Q: The target is an RNA-binding S4 domain-containing protein from the Terrabacteria group, with this sequence: METKPYITLQQALKKYNLVSTGGEAKFVIQNGEVKVDGILETRRGRKLYGGETITYAAQKVVVKDVD

The starting binder is an antibody Fv, numbered sequentially along each chain: VH: QITLKESGPTLVKPTQTLTLTCTFSGFSLSEEGIDASWIRQPPGKALEWLASIVEDDYKYNNPSLKSRLTVTKDTSKNQVVLTMTNMDPVDTATYYCAREIDTEGYGEAIDIWGQGTLVTVSS VL: DIQMTQSPSSLSTSVGDRVTITCRASQDSGNPVAWYQQKPGKAPKLLIYATSSLQSGVASRFSGSGSGTDFTFTISSLQPEDVATYFCQQTSGGILTFGQGTKLEIK

Folding the sequences together gives this model.
């Protein structure tokens, strides 16, 4: 089954107020400024299922409540 | 079926402003993770990216063309409009509308191109 | 800004031959590369996205690989309908950059 709930990295950055817009999310992600679980991630559409740690701008956020 | 169609003038005079419209069918420009992009190709030459607009109206412009470009989006008409000022014969090219998408989290690519429209800049 | 340099500029080879085209980024942005096919008078068509993923409906003889600054596009067995110009492309920080293209012909 391919229907496991997720949010994208772009959506997560917006949800946690790390960026203001999807365009800003695209910029910082593709500029190599964002890590997921300690690893550089440049794909704004990367799927996050809950429990991942996002690192950006000296902040760490754990992804929660993925519908 | 998703399609993109460019419309606008095919002949402009030097110094005039070019306005091109791209109409999306079968797909909403308001979807997240989707960009509308304009790309041109002079006859026999490489593709050159001009500008993109994201679903939340964030814009990217080619720095080499900075002040000449304006891109706007009208989600009610499912259209993106490119305006390019001070046209010159070197701007003669086929202009393409395109959809850029990060498919399934695998990275950015242009998955759908319009047919393109040749714009000739000549006295 | 990142520049994408393709090699070779043109290539003439035989049906059934293996074709290799390379694309080099001027710096490692950490972003993947896409590959497009363009036939005369037509818009480009996406073949490969995410460096190595085959677009839906594209023949399995097409493939891509690479990382960092060096990317490769391969046609495992050239077919007559593969005569076209091929372009690599990368998006970094919202900026789209294309290689100059490789014109592929059959002898």
């Amino acid at each position: 089954m391919e229907t496991k709930p997720y949010i994208t990295l772009q959506q997560a950055l917006k949800k946690y107020n790390l960026v203001s817009t999807g365009g800003e999310a695209k910029f910082v992600i593709q500029n190599g400024e964002v890590k997921v679980d300690g690893i550089l991630e440049t794909r704004r559409g990367r799927k996050l299922y809950g429990g991942e740690t996002i690192t950006y701008a000296a902040q760490k956020v754990v992804v929660k409540d993925v519908d | 079926q998703i399609t993109l169609k460019e419309s606008g003038p095919t002949l402009v005079k030097p110094t005039q402003t070019l306005t091109l419209t791209c109409t999306f069918s079968g797909f909403s420009l308001s979807e997240e993770g989707i960009d509308a992009s304009w790309i041109r190709q002079p006859p026999g030459k490489a593709l050159e990216w001009l500008a993109s607009i994201v679903e939340d109206d964030y814009k990217y412009n080619n720095p080499s063309l900075k002040s000449r470009l304006t891109v706007t989006k009208d989600t009610s008409k499912n259209q993106v409009v490119l305006t390019m000022t001070n046209m010159d014969p070197v701007d003669t090219a086929t202009y393409y509308c395109a959809r850029e998408i990060d498919t399934e989290g695998y990275g950015e690519a242009i998955d759908i191109w319009g047919q393109g429209t040749l714009v000739t800049v000549s006295s | 800004d990142i520049q994408m340099t393709q090699s070779p500029s043109s290539l003439s080879t035989s049906v059934g031959d293996r074709v290799t085209i390379t694309c080099r980024a001027s710096q490692d942005s950490g972003n993947p590369v896409a590959w497009y096919q363009q036939k005369p008078g037509k818009a480009p068509k996406l073949l490969i996205y995410a460096t190595s993923s085959l677009q839906s409906g594209v023949a399995s003889r097409f493939s891509g690989s690479g990382s960092g600054t060096d990317f490769t596009f391969t046609i495992s067995s050239l077919q007559p309908e593969d005569v076209a110009t091929y372009f690599c492309q990368q998006t970094s920080g919202g900026i789209l950059t294309f290689g100059q293209g490789t014109k592929l012909e059959i002898k």

A: All structures and effects on binding described here are computed predictions, not laboratory measurements.

Q: Heavy-chain Asp35, in CDR-H1, forms salt bridges with the target's Lys26 and Arg44. After D35Q, does the binder attach better than before?

A: No, it is predicted to attach far less well, so the starting design remains the current lead. The mutant has no reliable pose, but a neutral glutamine cannot form either salt bridge, which probably explains the loss.

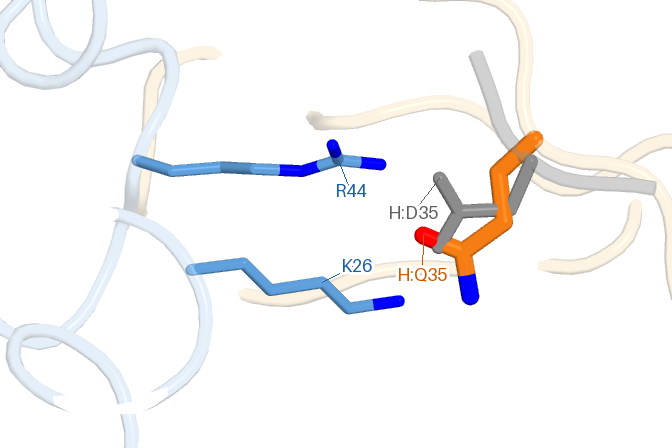
Heavy-chain D35Q is overlaid on the earlier pose, with the old side chain gray, the new one orange, and target Lys26 and Arg44 blue. These views use one predicted model apiece and draw its polar contacts as dashes; a bond that most other predictions lack is treated as absent in the text.

Q: Heavy-chain Gly105, in CDR-H3, shares a backbone hydrogen bond with target Gly45. If the binder carried G105E together with D35Q, would binding get stronger?

A: No, it would be expected to weaken, and neither replacement is kept. The drop is smaller than with D35Q alone, hinting that Glu105 offsets some of the harm, though the pose is too uncertain to show how.

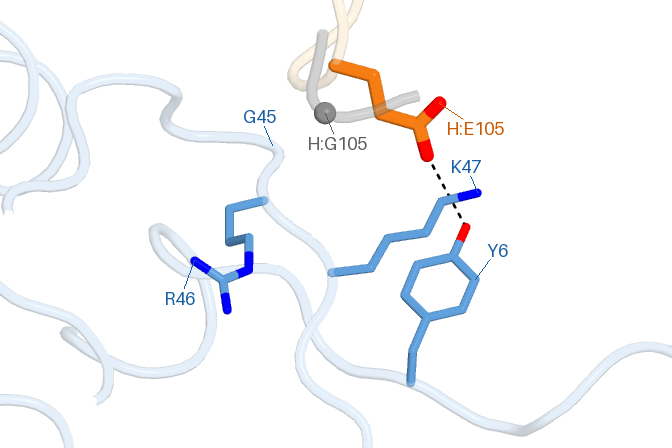
Heavy-chain G105E is shown with target Tyr6, Gly45, Arg46 and Lys47.

Q: Heavy-chain Glu55, in CDR-H2, hydrogen-bonds to target Gln10, and the backbone of light-chain Gly94, in CDR-L3, to target Gln30. Do E55S and G94T together make a better binder?

A: No, a worse one by prediction, so both are dropped. The new contacts cannot be placed with confidence. Serine may be too short to reach Gln10, or threonine may distort a loop that suits glycine; the effects cannot be separated.

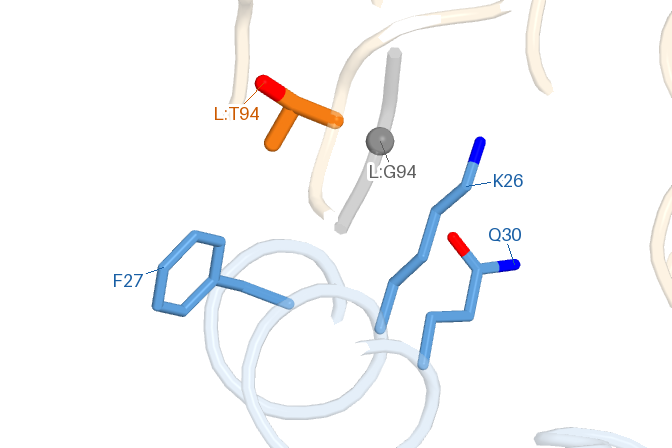
Light-chain G94T is overlaid on the earlier pose beside target Lys26, Phe27 and Gln30.

Q: Heavy-chain Gly33, in CDR-H1, hydrogen-bonds through its backbone to target Arg44. Is G33L deleterious to binding?

A: No, it is predicted to be advantageous, and this mutant becomes the current lead. Leu33 keeps the backbone bond and rests against target Gln10, Arg44 and Gly45. Heavy-chain Tyr60 also gains a bond to the backbone of target Phe27, while heavy-chain Asp102 stops packing against Gly45. Leucine probably fills space that glycine leaves empty, burying more surface.

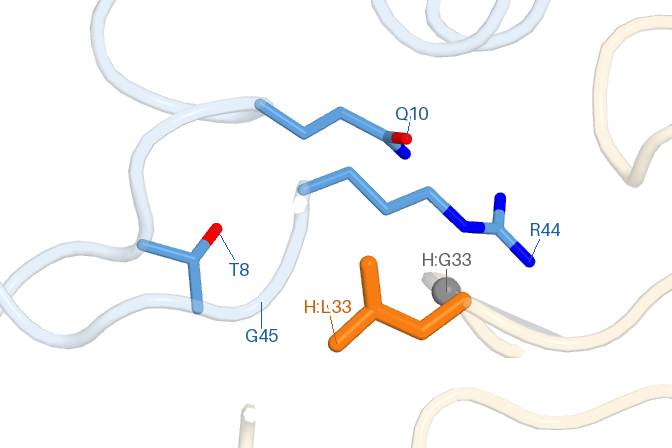
Heavy-chain G33L is shown with target Thr8, Gln10, Arg44 and Gly45.

Q: Heavy-chain Glu32 hydrogen-bonds to target Gln11 and pairs with Lys14. Light-chain Asn31, in CDR-L1, hydrogen-bonds to target Thr42 and the Gln30 backbone. After E32R and N31P, does the binder attach better?

A: No, its modelled attachment is weaker, and the current lead stands. Arg32 bonds to target Tyr6 and Gln11 but loses the salt bridge to Lys14, which pairs with heavy-chain Asp56 instead. Pro31 only grazes Thr42, and neighbouring light-chain Gly30 loses its bond to that residue. The charge reversal, the lost light-chain bonds or both could be responsible.

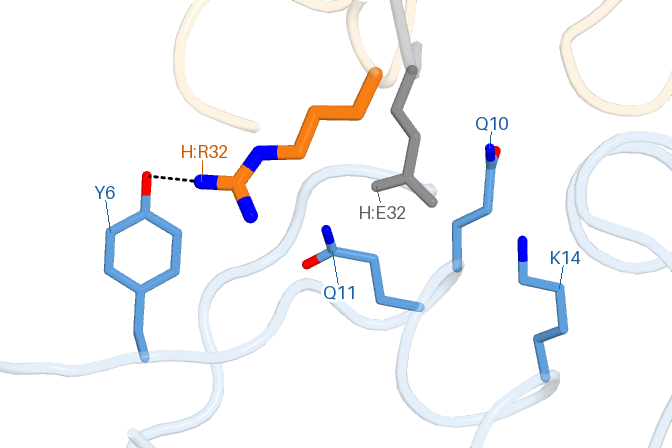
Heavy-chain E32R is shown with target Tyr6, Gln10, Gln11 and Lys14.

Q: Light-chain Ser92, in CDR-L3, hydrogen-bonds to the backbone of target Gln30. If the binder carried S92T, would binding get stronger?

A: No, predicted binding would stay about the same, so serine stays. Thr92 loses the bond and merely brushes target Gln30 and Asn31, suggesting that this bond contributes little.

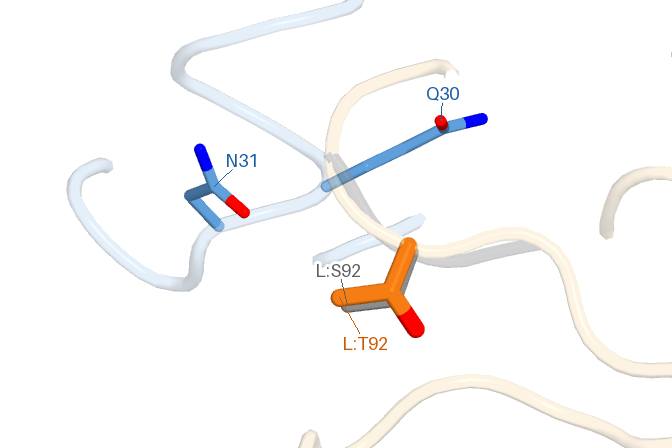
Light-chain S92T is shown with target Gln30 and Asn31.

Q: Heavy-chain Leu33 lies against target Gln10, Arg44 and Gly45. Heavy-chain Asp102, in CDR-H3, touches Arg44 and bonds to the backbones of Arg44 and Gly45. Do L33I and D102Y make a better binder?

A: No, a far worse one in the prediction, and neither is carried forward. No dependable pose emerges. Tyrosine puts a bulky neutral ring where an acid meets a basic loop, and isoleucine branches closer to the backbone than leucine. Either might spoil the fit.

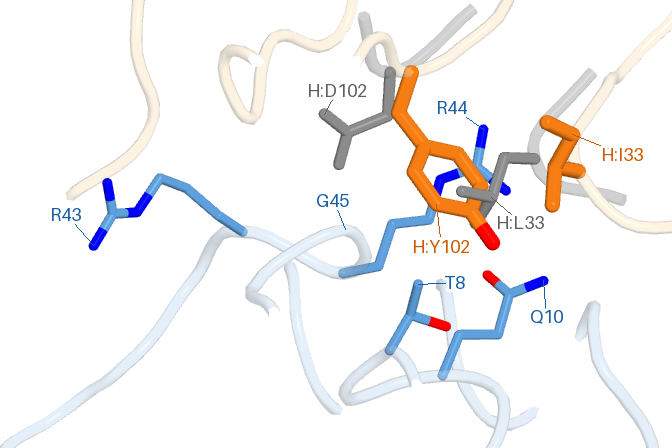
Heavy-chain D102Y and L33I are shown with target Thr8, Gln10, Arg43, Arg44 and Gly45.

Q: In the current lead, heavy-chain Gly105 only skims target Arg43, Gly45 and Arg46. Is G105Y deleterious to binding?

A: Yes, it is computed to be deleterious and is not kept. Tyr105 makes only glancing contact with target Arg43 and Lys47. Salt bridges appear elsewhere, but heavy-chain Leu33 loses its hydrogen bond to Arg44, and heavy-chain Asp102 its bond to Gly45. The ring may shift its neighbours without finding a good seat itself.

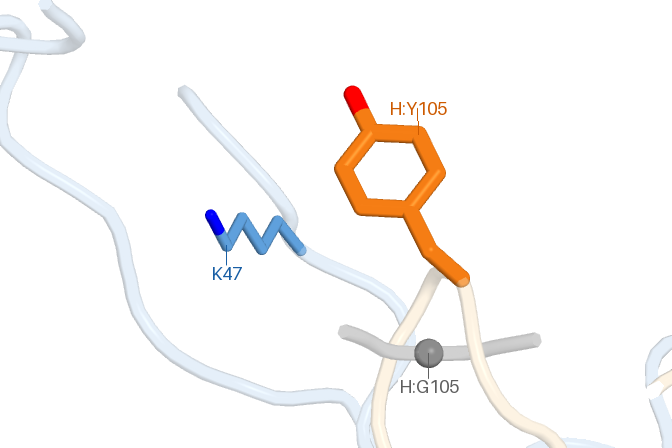
Heavy-chain G105Y is shown near target Lys47, with the old binder overlaid on the new pose.

Q: Heavy-chain Tyr58, in CDR-H2, lies against target Gly23 and Glu24. After Y58K, does the binder attach better?

A: No, it is predicted to attach far less well, so tyrosine stays. The mutant's placement is uncertain. Gly23 has no side chain, so the helix there plausibly suits a flat ring better than a flexible, charged lysine.

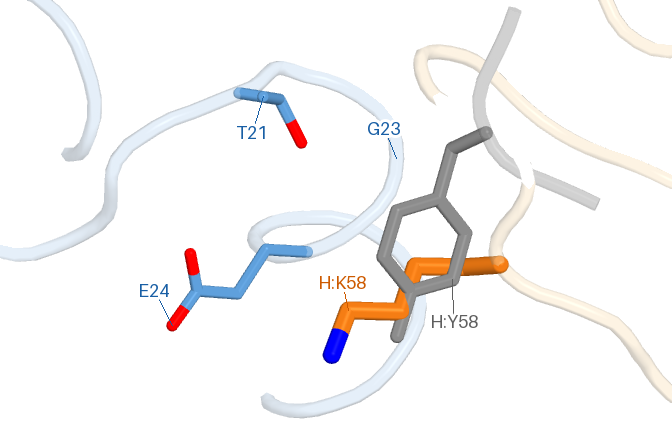
Heavy-chain Y58K is shown with target Thr21, Gly23 and Glu24.

Q: Heavy-chain Tyr60, also in CDR-H2, packs against target Lys26 and Phe27 and bonds to the backbones of Gly23 and Phe27. With Y60F, would binding get stronger?

A: Yes, it is expected to strengthen, and Y60F joins G33L in the current lead. Phe60 keeps the packing without the hydrogen bonds. Heavy-chain Glu108 gains a salt bridge to Lys26, while heavy-chain Asp102 loses its packing against target Arg44. The hydroxyl's bonds may not repay the cost of removing it from water.

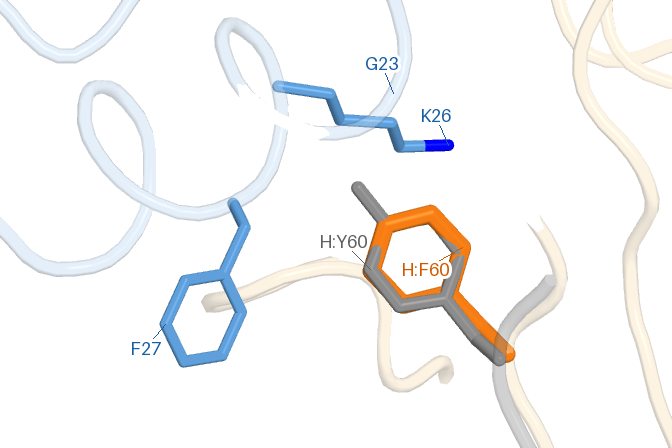
Heavy-chain Y60F is shown with target Gly23, Lys26 and Phe27.

Q: Heavy-chain Phe60 now rests on target Lys26 and Phe27. Does F60V make a better binder?

A: No, a far worse one as modelled, so phenylalanine stays. Val60 makes no lasting contact with the target, and the bridge from heavy-chain Glu108 to Lys26 disappears. Being hydrophobic is apparently not enough: the position seems to need the ring's reach.

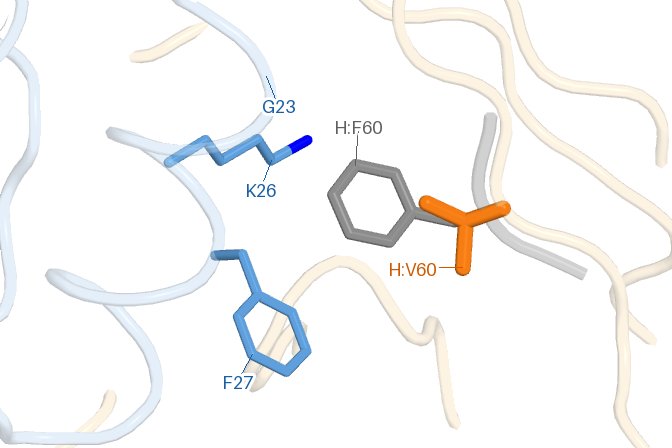
Heavy-chain F60V is shown with target Gly23, Lys26 and Phe27.

Q: Heavy-chain Gly105 now bonds through its backbone to target Arg43, while light-chain Gly93, in CDR-L3, lightly touches target Phe27, Gln30 and Asn31. Is G105E with G93A deleterious?

A: No, the pair is predicted to be advantageous, and both enter the current lead. Ala93 nestles against Phe27 and Asn31 of the target, whereas Glu105 has no consistent partner. Heavy-chain Asp102 gains packing and a salt bridge with target Arg44, and now bonds to Gly45 through its own backbone. The methyl may fill a small gap, and the acid may suit the basic loop nearby, but neither can take sole credit.

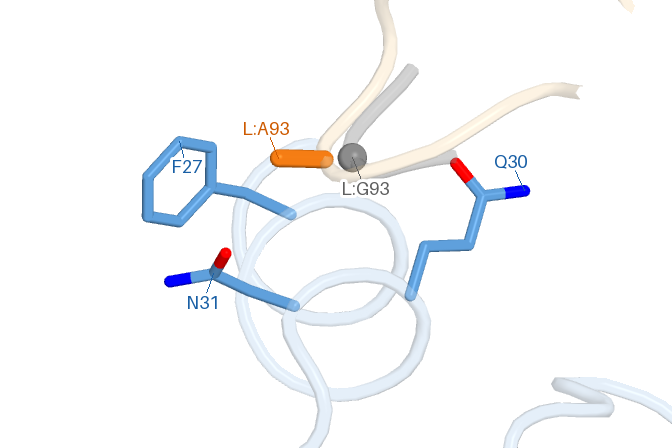
Light-chain G93A is shown with target Phe27, Gln30 and Asn31.

Q: Heavy-chain Asp56, in CDR-H2, hydrogen-bonds to the backbone of target Gly22. After D56Y, does the binder attach better?

A: No, computed attachment is far weaker, and aspartate stays. There is no trustworthy pose to inspect. A small acid suits the exposed backbone amides at the start of a helix, a role that bulky tyrosine probably cannot fill.

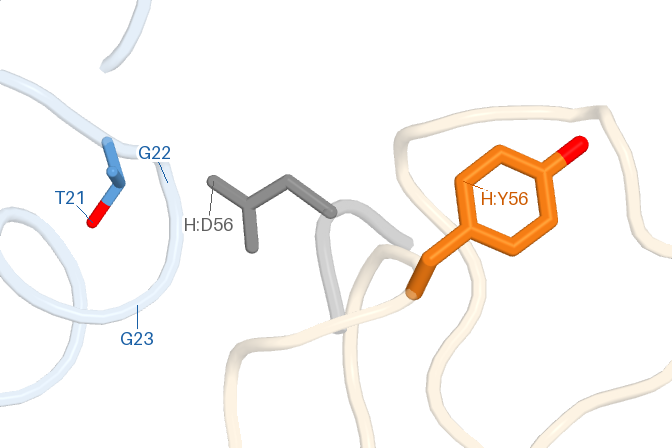
Heavy-chain D56Y is overlaid on the earlier pose beside target Thr21, Gly22 and Gly23.

Q: Heavy-chain Thr103, in CDR-H3, has only faint contact with target Arg43 and Gly45. If the binder carried T103E, would binding get stronger?

A: No, it is predicted to weaken greatly, so threonine stays. Glu103 finds no stable contact, and heavy-chain Asp102 loses its backbone bond to Gly45. That small change hardly explains so large a drop, though threonine may help hold the loop's shape.

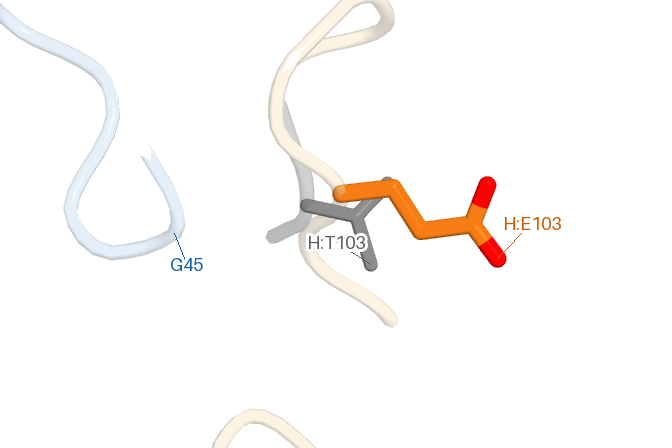
Heavy-chain T103E is shown with target Gly45.

Q: Light-chain Ala93 sits against target Phe27 and Asn31. Does A93W make a better binder?

A: No, the prediction is a far worse one, and alanine stays. Trp93 touches the same two residues, so the contacts do not explain the result. Perhaps the space accepts a methyl but holds an indole only with strain.

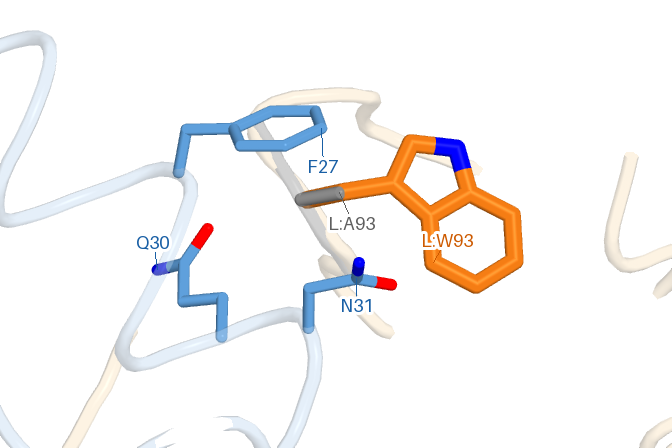
Light-chain A93W is shown with target Phe27, Gln30 and Asn31.

Q: Heavy-chain Asp35 still pairs with target Lys26 and Arg44. Is D35E deleterious to binding?

A: Yes, it is predicted to be strongly deleterious and is not kept. Glu35 retains the bridge to Lys26 but loses Arg44. Heavy-chain Val54 also loses its packing against target Gly23, although heavy-chain Glu55 gains contacts with target Lys14 and Gly22. Taken with D35Q, this suggests that both charge and length matter here.

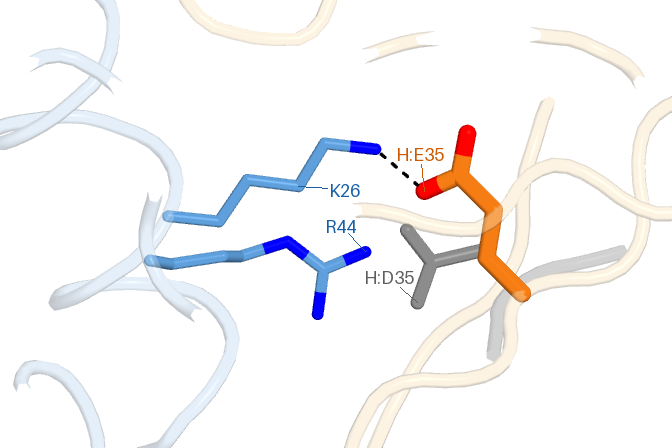
Heavy-chain D35E is shown with target Lys26 and Arg44.

Q: Which design ranks highest overall?

A: The one carrying heavy-chain G33L, Y60F and G105E with light-chain G93A. It is predicted to bind far better than the start, and its interface is modelled with confidence.

Its sequence is: VH: QITLKESGPTLVKPTQTLTLTCTFSGFSLSEELIDASWIRQPPGKALEWLASIVEDDYKFNNPSLKSRLTVTKDTSKNQVVLTMTNMDPVDTATYYCAREIDTEEYGEAIDIWGQGTLVTVSS VL: DIQMTQSPSSLSTSVGDRVTITCRASQDSGNPVAWYQQKPGKAPKLLIYATSSLQSGVASRFSGSGSGTDFTFTISSLQPEDVATYFCQQTSAGILTFGQGTKLEIK

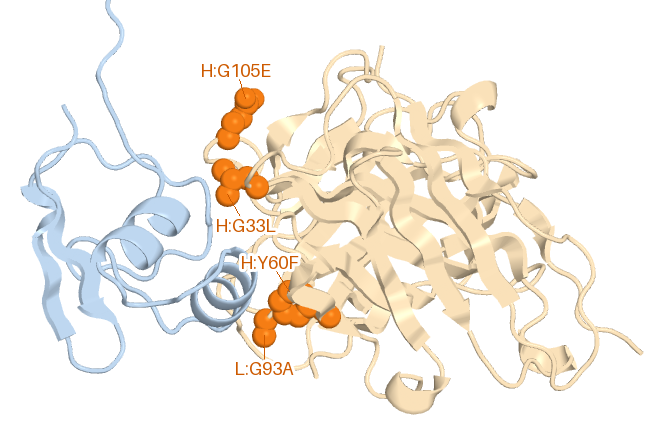
The whole final complex shows the target in pale blue, the binder in pale orange, and side chains that differ from the start as orange spheres.

Q: What does this target want from a binder?

A: The predictions favor precisely placed acids facing its basic residues. Heavy-chain Asp35 bridges target Lys26 and Arg44, supported by heavy-chain Glu100 and Asp102, while heavy-chain Glu32 meets target Lys14. Heavy-chain Asp56 supplies a small acid for the backbone of target Gly22.

They also favor packing groups of a suitable size: leucine at heavy-chain 33 against target Gln10, Arg44 and Gly45, and aromatic rings at heavy-chain 58 and 60 along the target helix from Gly23 to Phe27, with phenylalanine preferred at 60. Alanine at light-chain 93 is favored in combination with heavy-chain Glu105.

On the heavy chain, they argue against neutralizing or lengthening Asp35, removing either ring, or placing tyrosine at 56 or 105, and on the light chain against tryptophan at 93. Negative charge is not welcome everywhere on this basic surface, either: heavy-chain 103 fares far better as threonine than as glutamate.